# Nanobody variants against a Bacteroidota RelE/ParE family toxin

Target, a type II toxin-antitoxin system toxin: MATRKVVWSPRASKELKAILEFYILRNGNKRYSKKVLNSVEKLMTTIASNNHIGRPTSNDRTRVVTHDVFLIFYEISEDEINILSFWDNRQNPDNSITKVDP

Starting nanobody: EVQLVESGGGLVQAGGSLRLSCAASGFGDRIPIAGWYRQAPGKQRVVVASIIRKDGTNYSNSVKGRFTISRDNAKNTVYLQMNSLKPEDTAVYYCAKQKGGIFPFPSERSFYWGQGTQVTVSS

Predicted structure:
């Protein structure tokens, strides 16, 4: 079982940051956002070791994994797992992943 | 032994064009995500454009429609075509590639950076 390095696209990092900041502001503390971040880091370790746990999307290159209420879109490259987008499914955030995900 | 080398910067009048090149070595034949960043004097380094493989492009709002990122896999080179240049585009331009890891918010130390190429747009 090959372990790949995880690389976050700037888009995915920005999306996650916005989600974490949203819940910090809404909740008035960092507790939930810290929990989310820790669980995402654990998920990245899992995806790095088990690259195909996500489901294929209509774009054969992109896979999606559901993690709690979040959707994480990624691709498998030769040595890397590329995190393309991070979505809060409860909010169905406005996201152009389908336009940039050929 | 990973190296990124930018070229193609220079002085150009507003409305002009430049094409930046980023030659990569030490990555083998795989740079699935790469990006161009810029740093204006006294400001933080910010992303300008990124590309995933050949077709997955993304742009900052300030350059969308004017700049085009592309790559040539045979040459292991990433390009930034800059059209309709404005004085506010004046900056040092860097190409960069993340080293990788599980953390979604890597510091600048978690990237391989080129030396940078100066772009100066005169009014």

In the starting model, the binder's CDR3 ran along the target strand at Val6 to Trp8 and reached a helical, largely hydrophobic patch around Leu16, Leu20 and Leu37. CDR1 and CDR2 covered the acid-rich stretch from target Glu75 to Leu84. Numbering is sequential along each chain, not by an antibody scheme.

All structures and effects on binding were computed rather than measured. Each mutant was built on, and compared with, the best design so far, called the working design.

## 1. S50W, G101Y

These replacements were predicted to impair binding. Binder Ser50 had touched target Pro10, and Gly101 had shared a backbone hydrogen bond with target Val6. The mutant could not be placed reliably; either aromatic ring may have crowded a close approach.

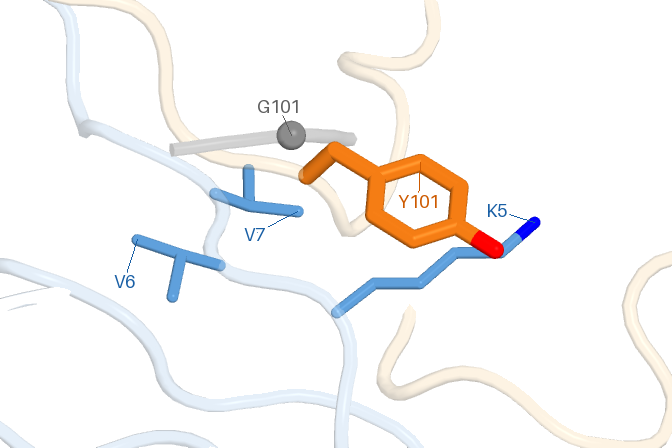
G101Y overlaid on the earlier pose near target Lys5, Val6 and Val7, with the old residue gray, the new orange and the target blue. The close-ups each come from a single predicted structure, whose polar contacts are dashed; a bond that most other predictions lack is treated as absent in the text.

## 2. P104R, F105L

The predicted effect of this pair was strongly detrimental. Binder Pro104 had nestled against target Trp8, Leu16 and Leu37, and Phe105 against Ser13, Leu16, Lys17 and Leu20. No dependable pose remained, plausibly because a charge and a smaller side chain suited this greasy patch poorly.

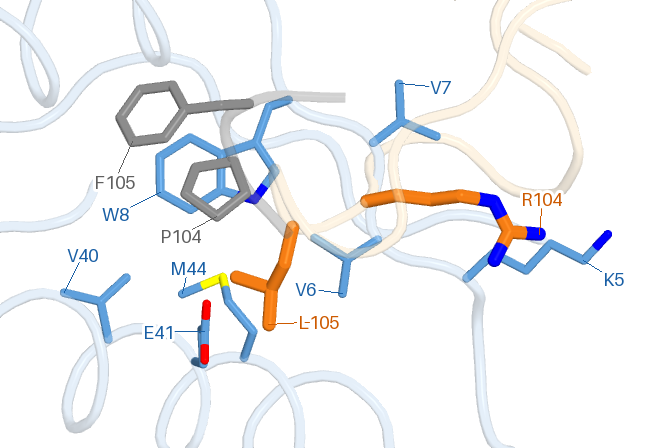
P104R and F105L overlaid on the earlier pose, with target Trp8, Glu41 and Met44.

## 3. P104R, F105W

This combination was a large downgrade to predicted binding. Enlarging the ring at binder position 105 also left the pose uncertain. Suspicion fell on the shared Arg104, although it was never tested alone.

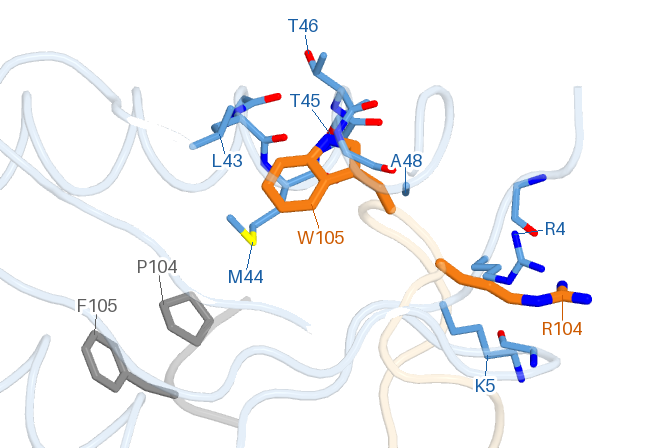
P104R and F105W overlaid on the earlier pose, with target Lys5, Met44 and Thr45.

## 4. I52M, Q98H, P104W

Owing to these replacements, the modelled complex weakened sharply. Binder Ile52 had contacted target Leu84, while Gln98 had touched Val7 and hydrogen-bonded to the Trp8 backbone. Tryptophan may have been too bulky for proline's niche, but without a trustworthy pose the cause stayed open.

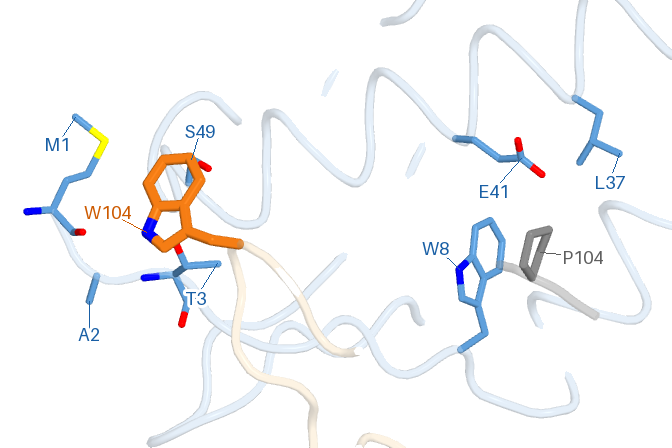
P104W overlaid on the earlier pose, with target Trp8, Leu37 and Glu41.

## 5. P32R, G101F

This pair was computed to impair binding severely. Binder Pro32 had rested against target Ser77 and Asn82. Despite nearby acids that might have welcomed arginine, no clear pose emerged. As in mutant 1, a ring replacing Gly101 may have disturbed backbone pairing with target Val6.

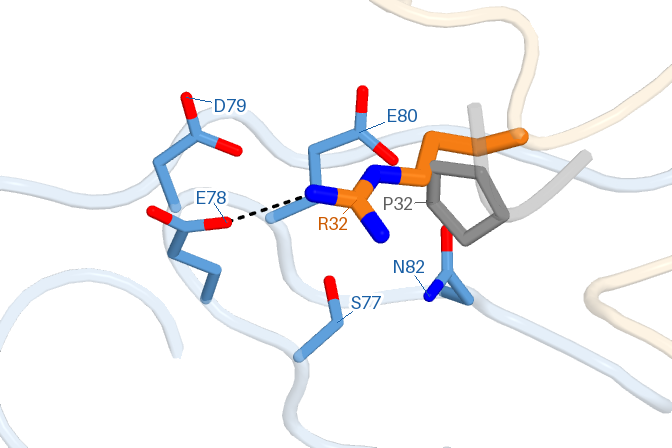
P32R with target Ser77, Glu78, Asp79 and Asn82.

## 6. G28T, D29S, P32I

The predicted effect of these replacements was strongly favorable, and the mutant became the working design. Binder Asp29 had sat near the like-charged target Glu78; Ser29 contacted that residue and hydrogen-bonded to Asp79. Ile32 retained proline's partners, Thr28 grazed target Asp79, and binder Asn58 gained contact with target Arg11. Relief of charge repulsion was a plausible contributor, though not isolated.

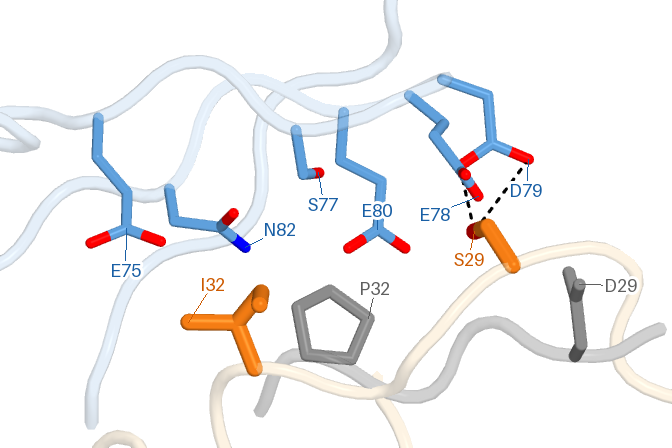
P32I and D29S with target Ser77, Glu78, Asp79 and Asn82.

## 7. I33G, Q98P

This mutant amounted to a major downgrade in computed binding. Binder Ile33 had leaned on target Ser9 and Asn82. Glycine removed that side chain, while proline could not donate Gln98's hydrogen bond to target Trp8. Either loss could explain the unresolved pose.

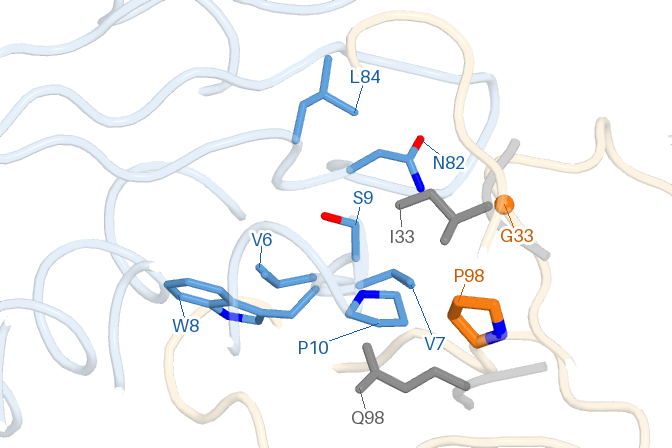
I33G and Q98P overlaid on the earlier pose, with target Val7, Trp8, Ser9 and Asn82.

## 8. R53T, F105L

With these replacements, the predicted complex weakened greatly and had no settled arrangement. Binder Arg53 had formed a salt bridge with target Glu75, despite lying against the positive Arg61. Threonine gave up that charge, and Leu105 presumably covered less of the target helix.

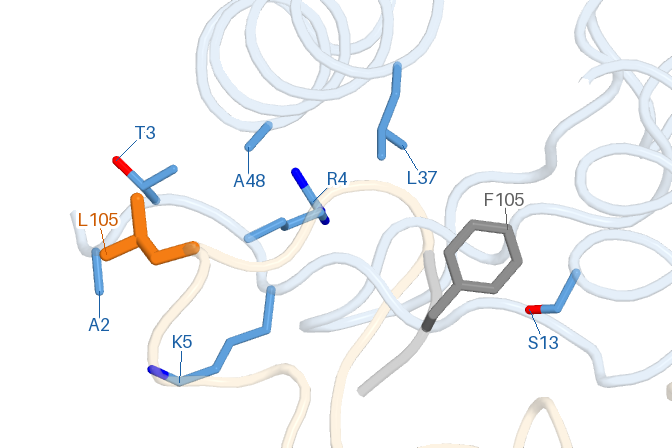
F105L overlaid on the earlier pose, with target Lys5, Ser13 and Leu37.

## 9. I52L, I102Y

Together these were predicted to impair binding badly. In the working design, binder Ile52 met target Ser9 and Leu84, and Ile102 met Glu41 and Met44. The mutant's placement was uncertain, but isoleucine's branched shape may have mattered at either site.

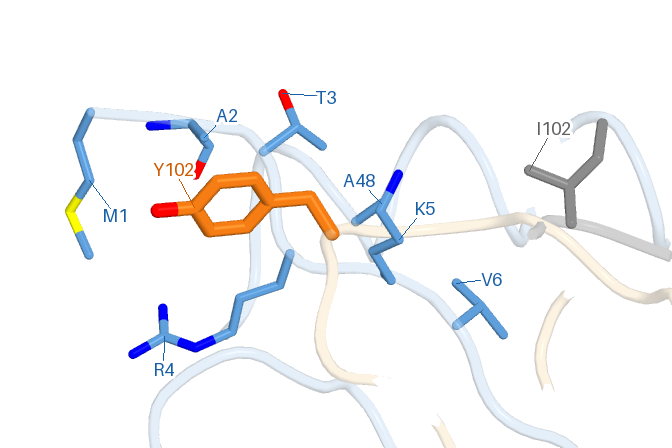
I102Y overlaid on the earlier pose, with target Lys5, Val6 and Ala48.

## 10. Q98Y, I102Y

The computed effect of these tyrosines was highly detrimental. No reliable pose showed whether the old contacts with target Val7, Trp8 and Met44 survived. Large rings may have fitted poorly where CDR3 hugged the target strand.

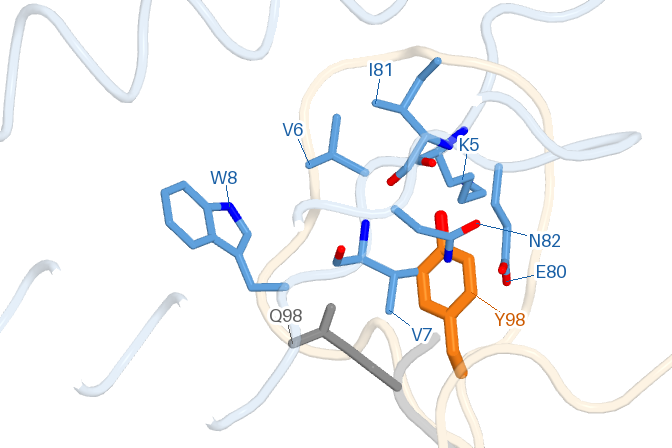
Q98Y overlaid on the earlier pose, with target Val7, Trp8 and Asn82.

## 11. D55S, F105Y

This pair ranked as a steep downgrade to predicted binding, with no credible pose. Binder Asp55 had lacked a steady target partner, so tyrosine's hydroxyl near target Leu16 and Leu20 was the more obvious suspect. An indirect role for Asp55 remained possible.

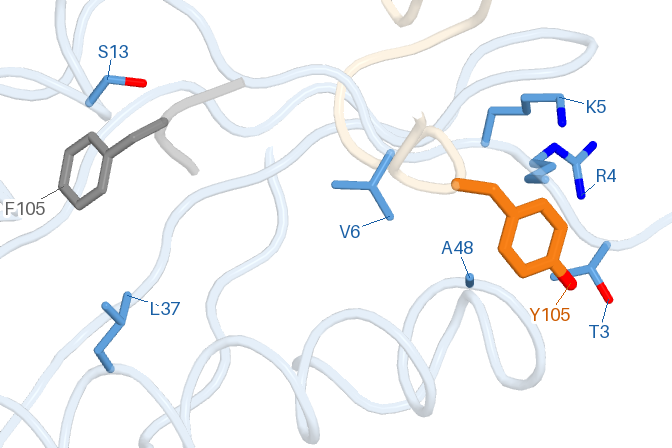
F105Y overlaid on the earlier pose, with target Val6, Ser13 and Leu37.

## 12. I33Y, I52L, G56D

Owing to this set, the modelled complex weakened greatly and its geometry became uncertain. The binder's isoleucines had together covered target Ser9, Asn82 and Leu84, whereas Gly56 had made no lasting contact. Altered packing or the added charge could have been responsible.

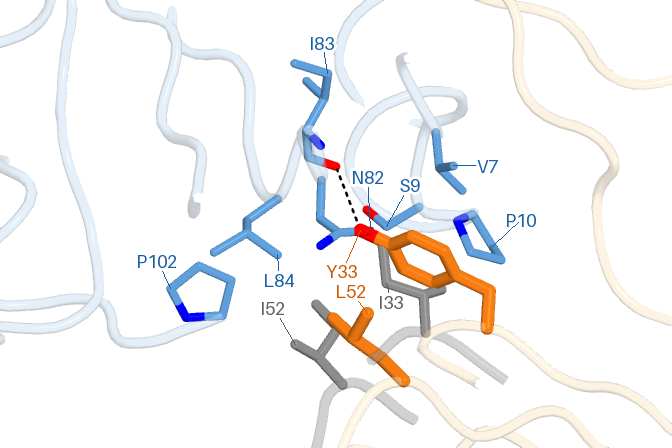
I33Y and I52L with target Ser9, Asn82 and Leu84.

## 13. A34I, G56I

These replacements were predicted to improve binding, and both were carried forward. Binder Ile56 reached target Pro102, a hydrophobic contact that glycine had lacked. Position 34 had no steady target contact before or after, but neighboring Ile33 picked up target Val7, so an indirect contribution was possible.

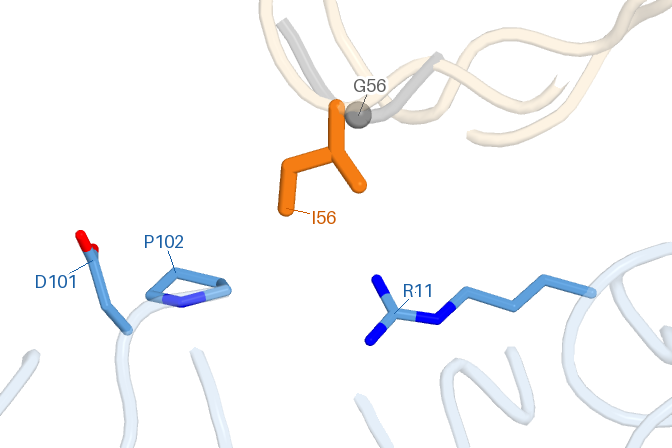
G56I with target Arg11, Asp101 and Pro102.

## 14. I33F, Q98D

The predicted effect of this pair was severely detrimental. Binder Phe33 touched target Pro10 instead of Val7, Ser9 and Asn82, and framework Val47 lost its contact with Pro10. Asp98 stayed against target Val7 but lost the Trp8 hydrogen bond, consistent with a carboxylate lacking the amide's donor group.

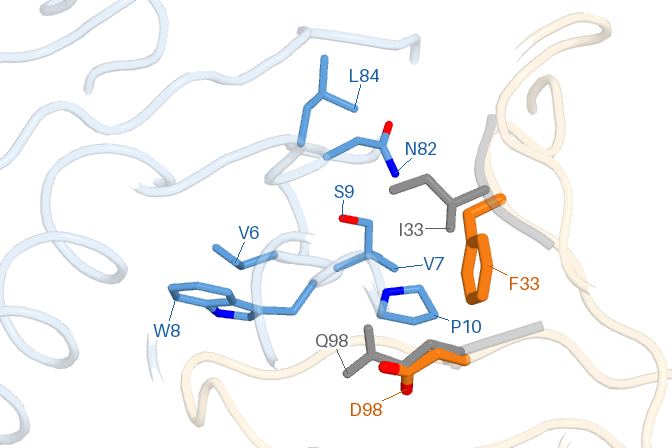
I33F and Q98D with target Val7, Trp8, Pro10 and Asn82.

## 15. I56F, Q98N

This mutant was an upgrade to predicted binding and became the working design. Binder Phe56 kept target Pro102 and spread onto Arg11 and Val100. The shorter amide of Asn98 preserved glutamine's contacts. Binder Ile102 gained a backbone hydrogen bond to target Trp8, while Ile33 lost Val7. Broader ring coverage, a closer CDR3 fit, or both may have helped.

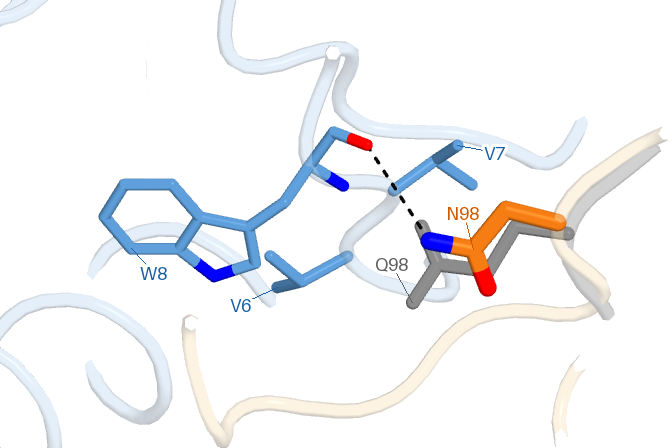
Q98N with target Val6, Val7 and Trp8.

## 16. F56I, P104R

With this pair, the modelled complex weakened sharply, so neither replacement was kept. Binder Ile56 touched target Ile97 in place of phenylalanine's partners. Arg104 made a backbone hydrogen bond to target Trp8 but lost proline's hydrophobic contacts and its bond to Ser13. Binder Ile102 lost target Trp8 and Met44, and Phe105 traded Lys17 for Leu37, suggesting that CDR3 had shifted.

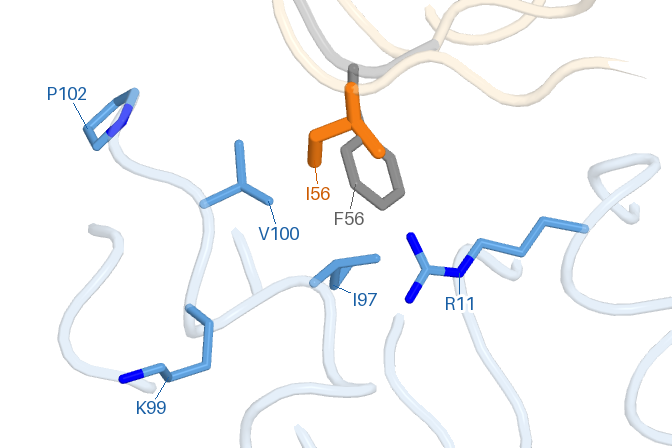
F56I with target Arg11, Ile97, Val100 and Pro102.

## Overall design and target preferences

Mutant 15 was the best overall, with predicted binding far better than the start's. It carried G28T, D29S, P32I, A34I, G56F and Q98N.

Final sequence: EVQLVESGGGLVQAGGSLRLSCAASGFTSRIIIIGWYRQAPGKQRVVVASIIRKDFTNYSNSVKGRFTISRDNAKNTVYLQMNSLKPEDTAVYYCAKNKGGIFPFPSERSFYWGQGTQVTVSS

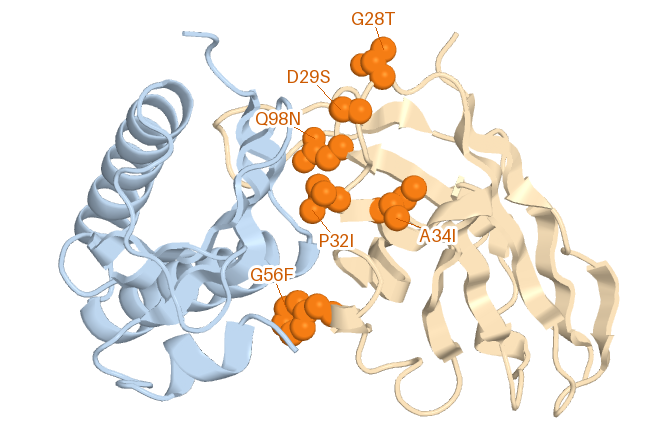
The whole final complex, with the target pale blue, the binder pale orange and side chains differing from the start as orange spheres.

Because replacements always came in groups, preferences at single positions are inferences. Along the target's Val6 to Trp8 strand, the predictions favored a close-fitting CDR3 with an amide at 98, glycine at 101 and isoleucine at 102. On the hydrophobic helical patch, they favored binder Pro104 and Phe105.

Against the acidic stretch, they favored a small, neutral hydrogen-bonding residue at binder position 29, with Arg30, Arg53 and Lys97 supplying salt bridges to target Glu78, Glu75 and Glu80, respectively. Binder isoleucines at 32, 33 and 52 suited the surface around target Asn82 and Leu84, and a broad hydrophobic side chain at 56 suited target Arg11, Val100 and Pro102.

The predictions disfavored combinations that put aromatic rings at binder positions 33, 50, 98, 101 or 102, removed the amide at 98, or replaced Ile33, Ile52, Arg53, Pro104 or Phe105.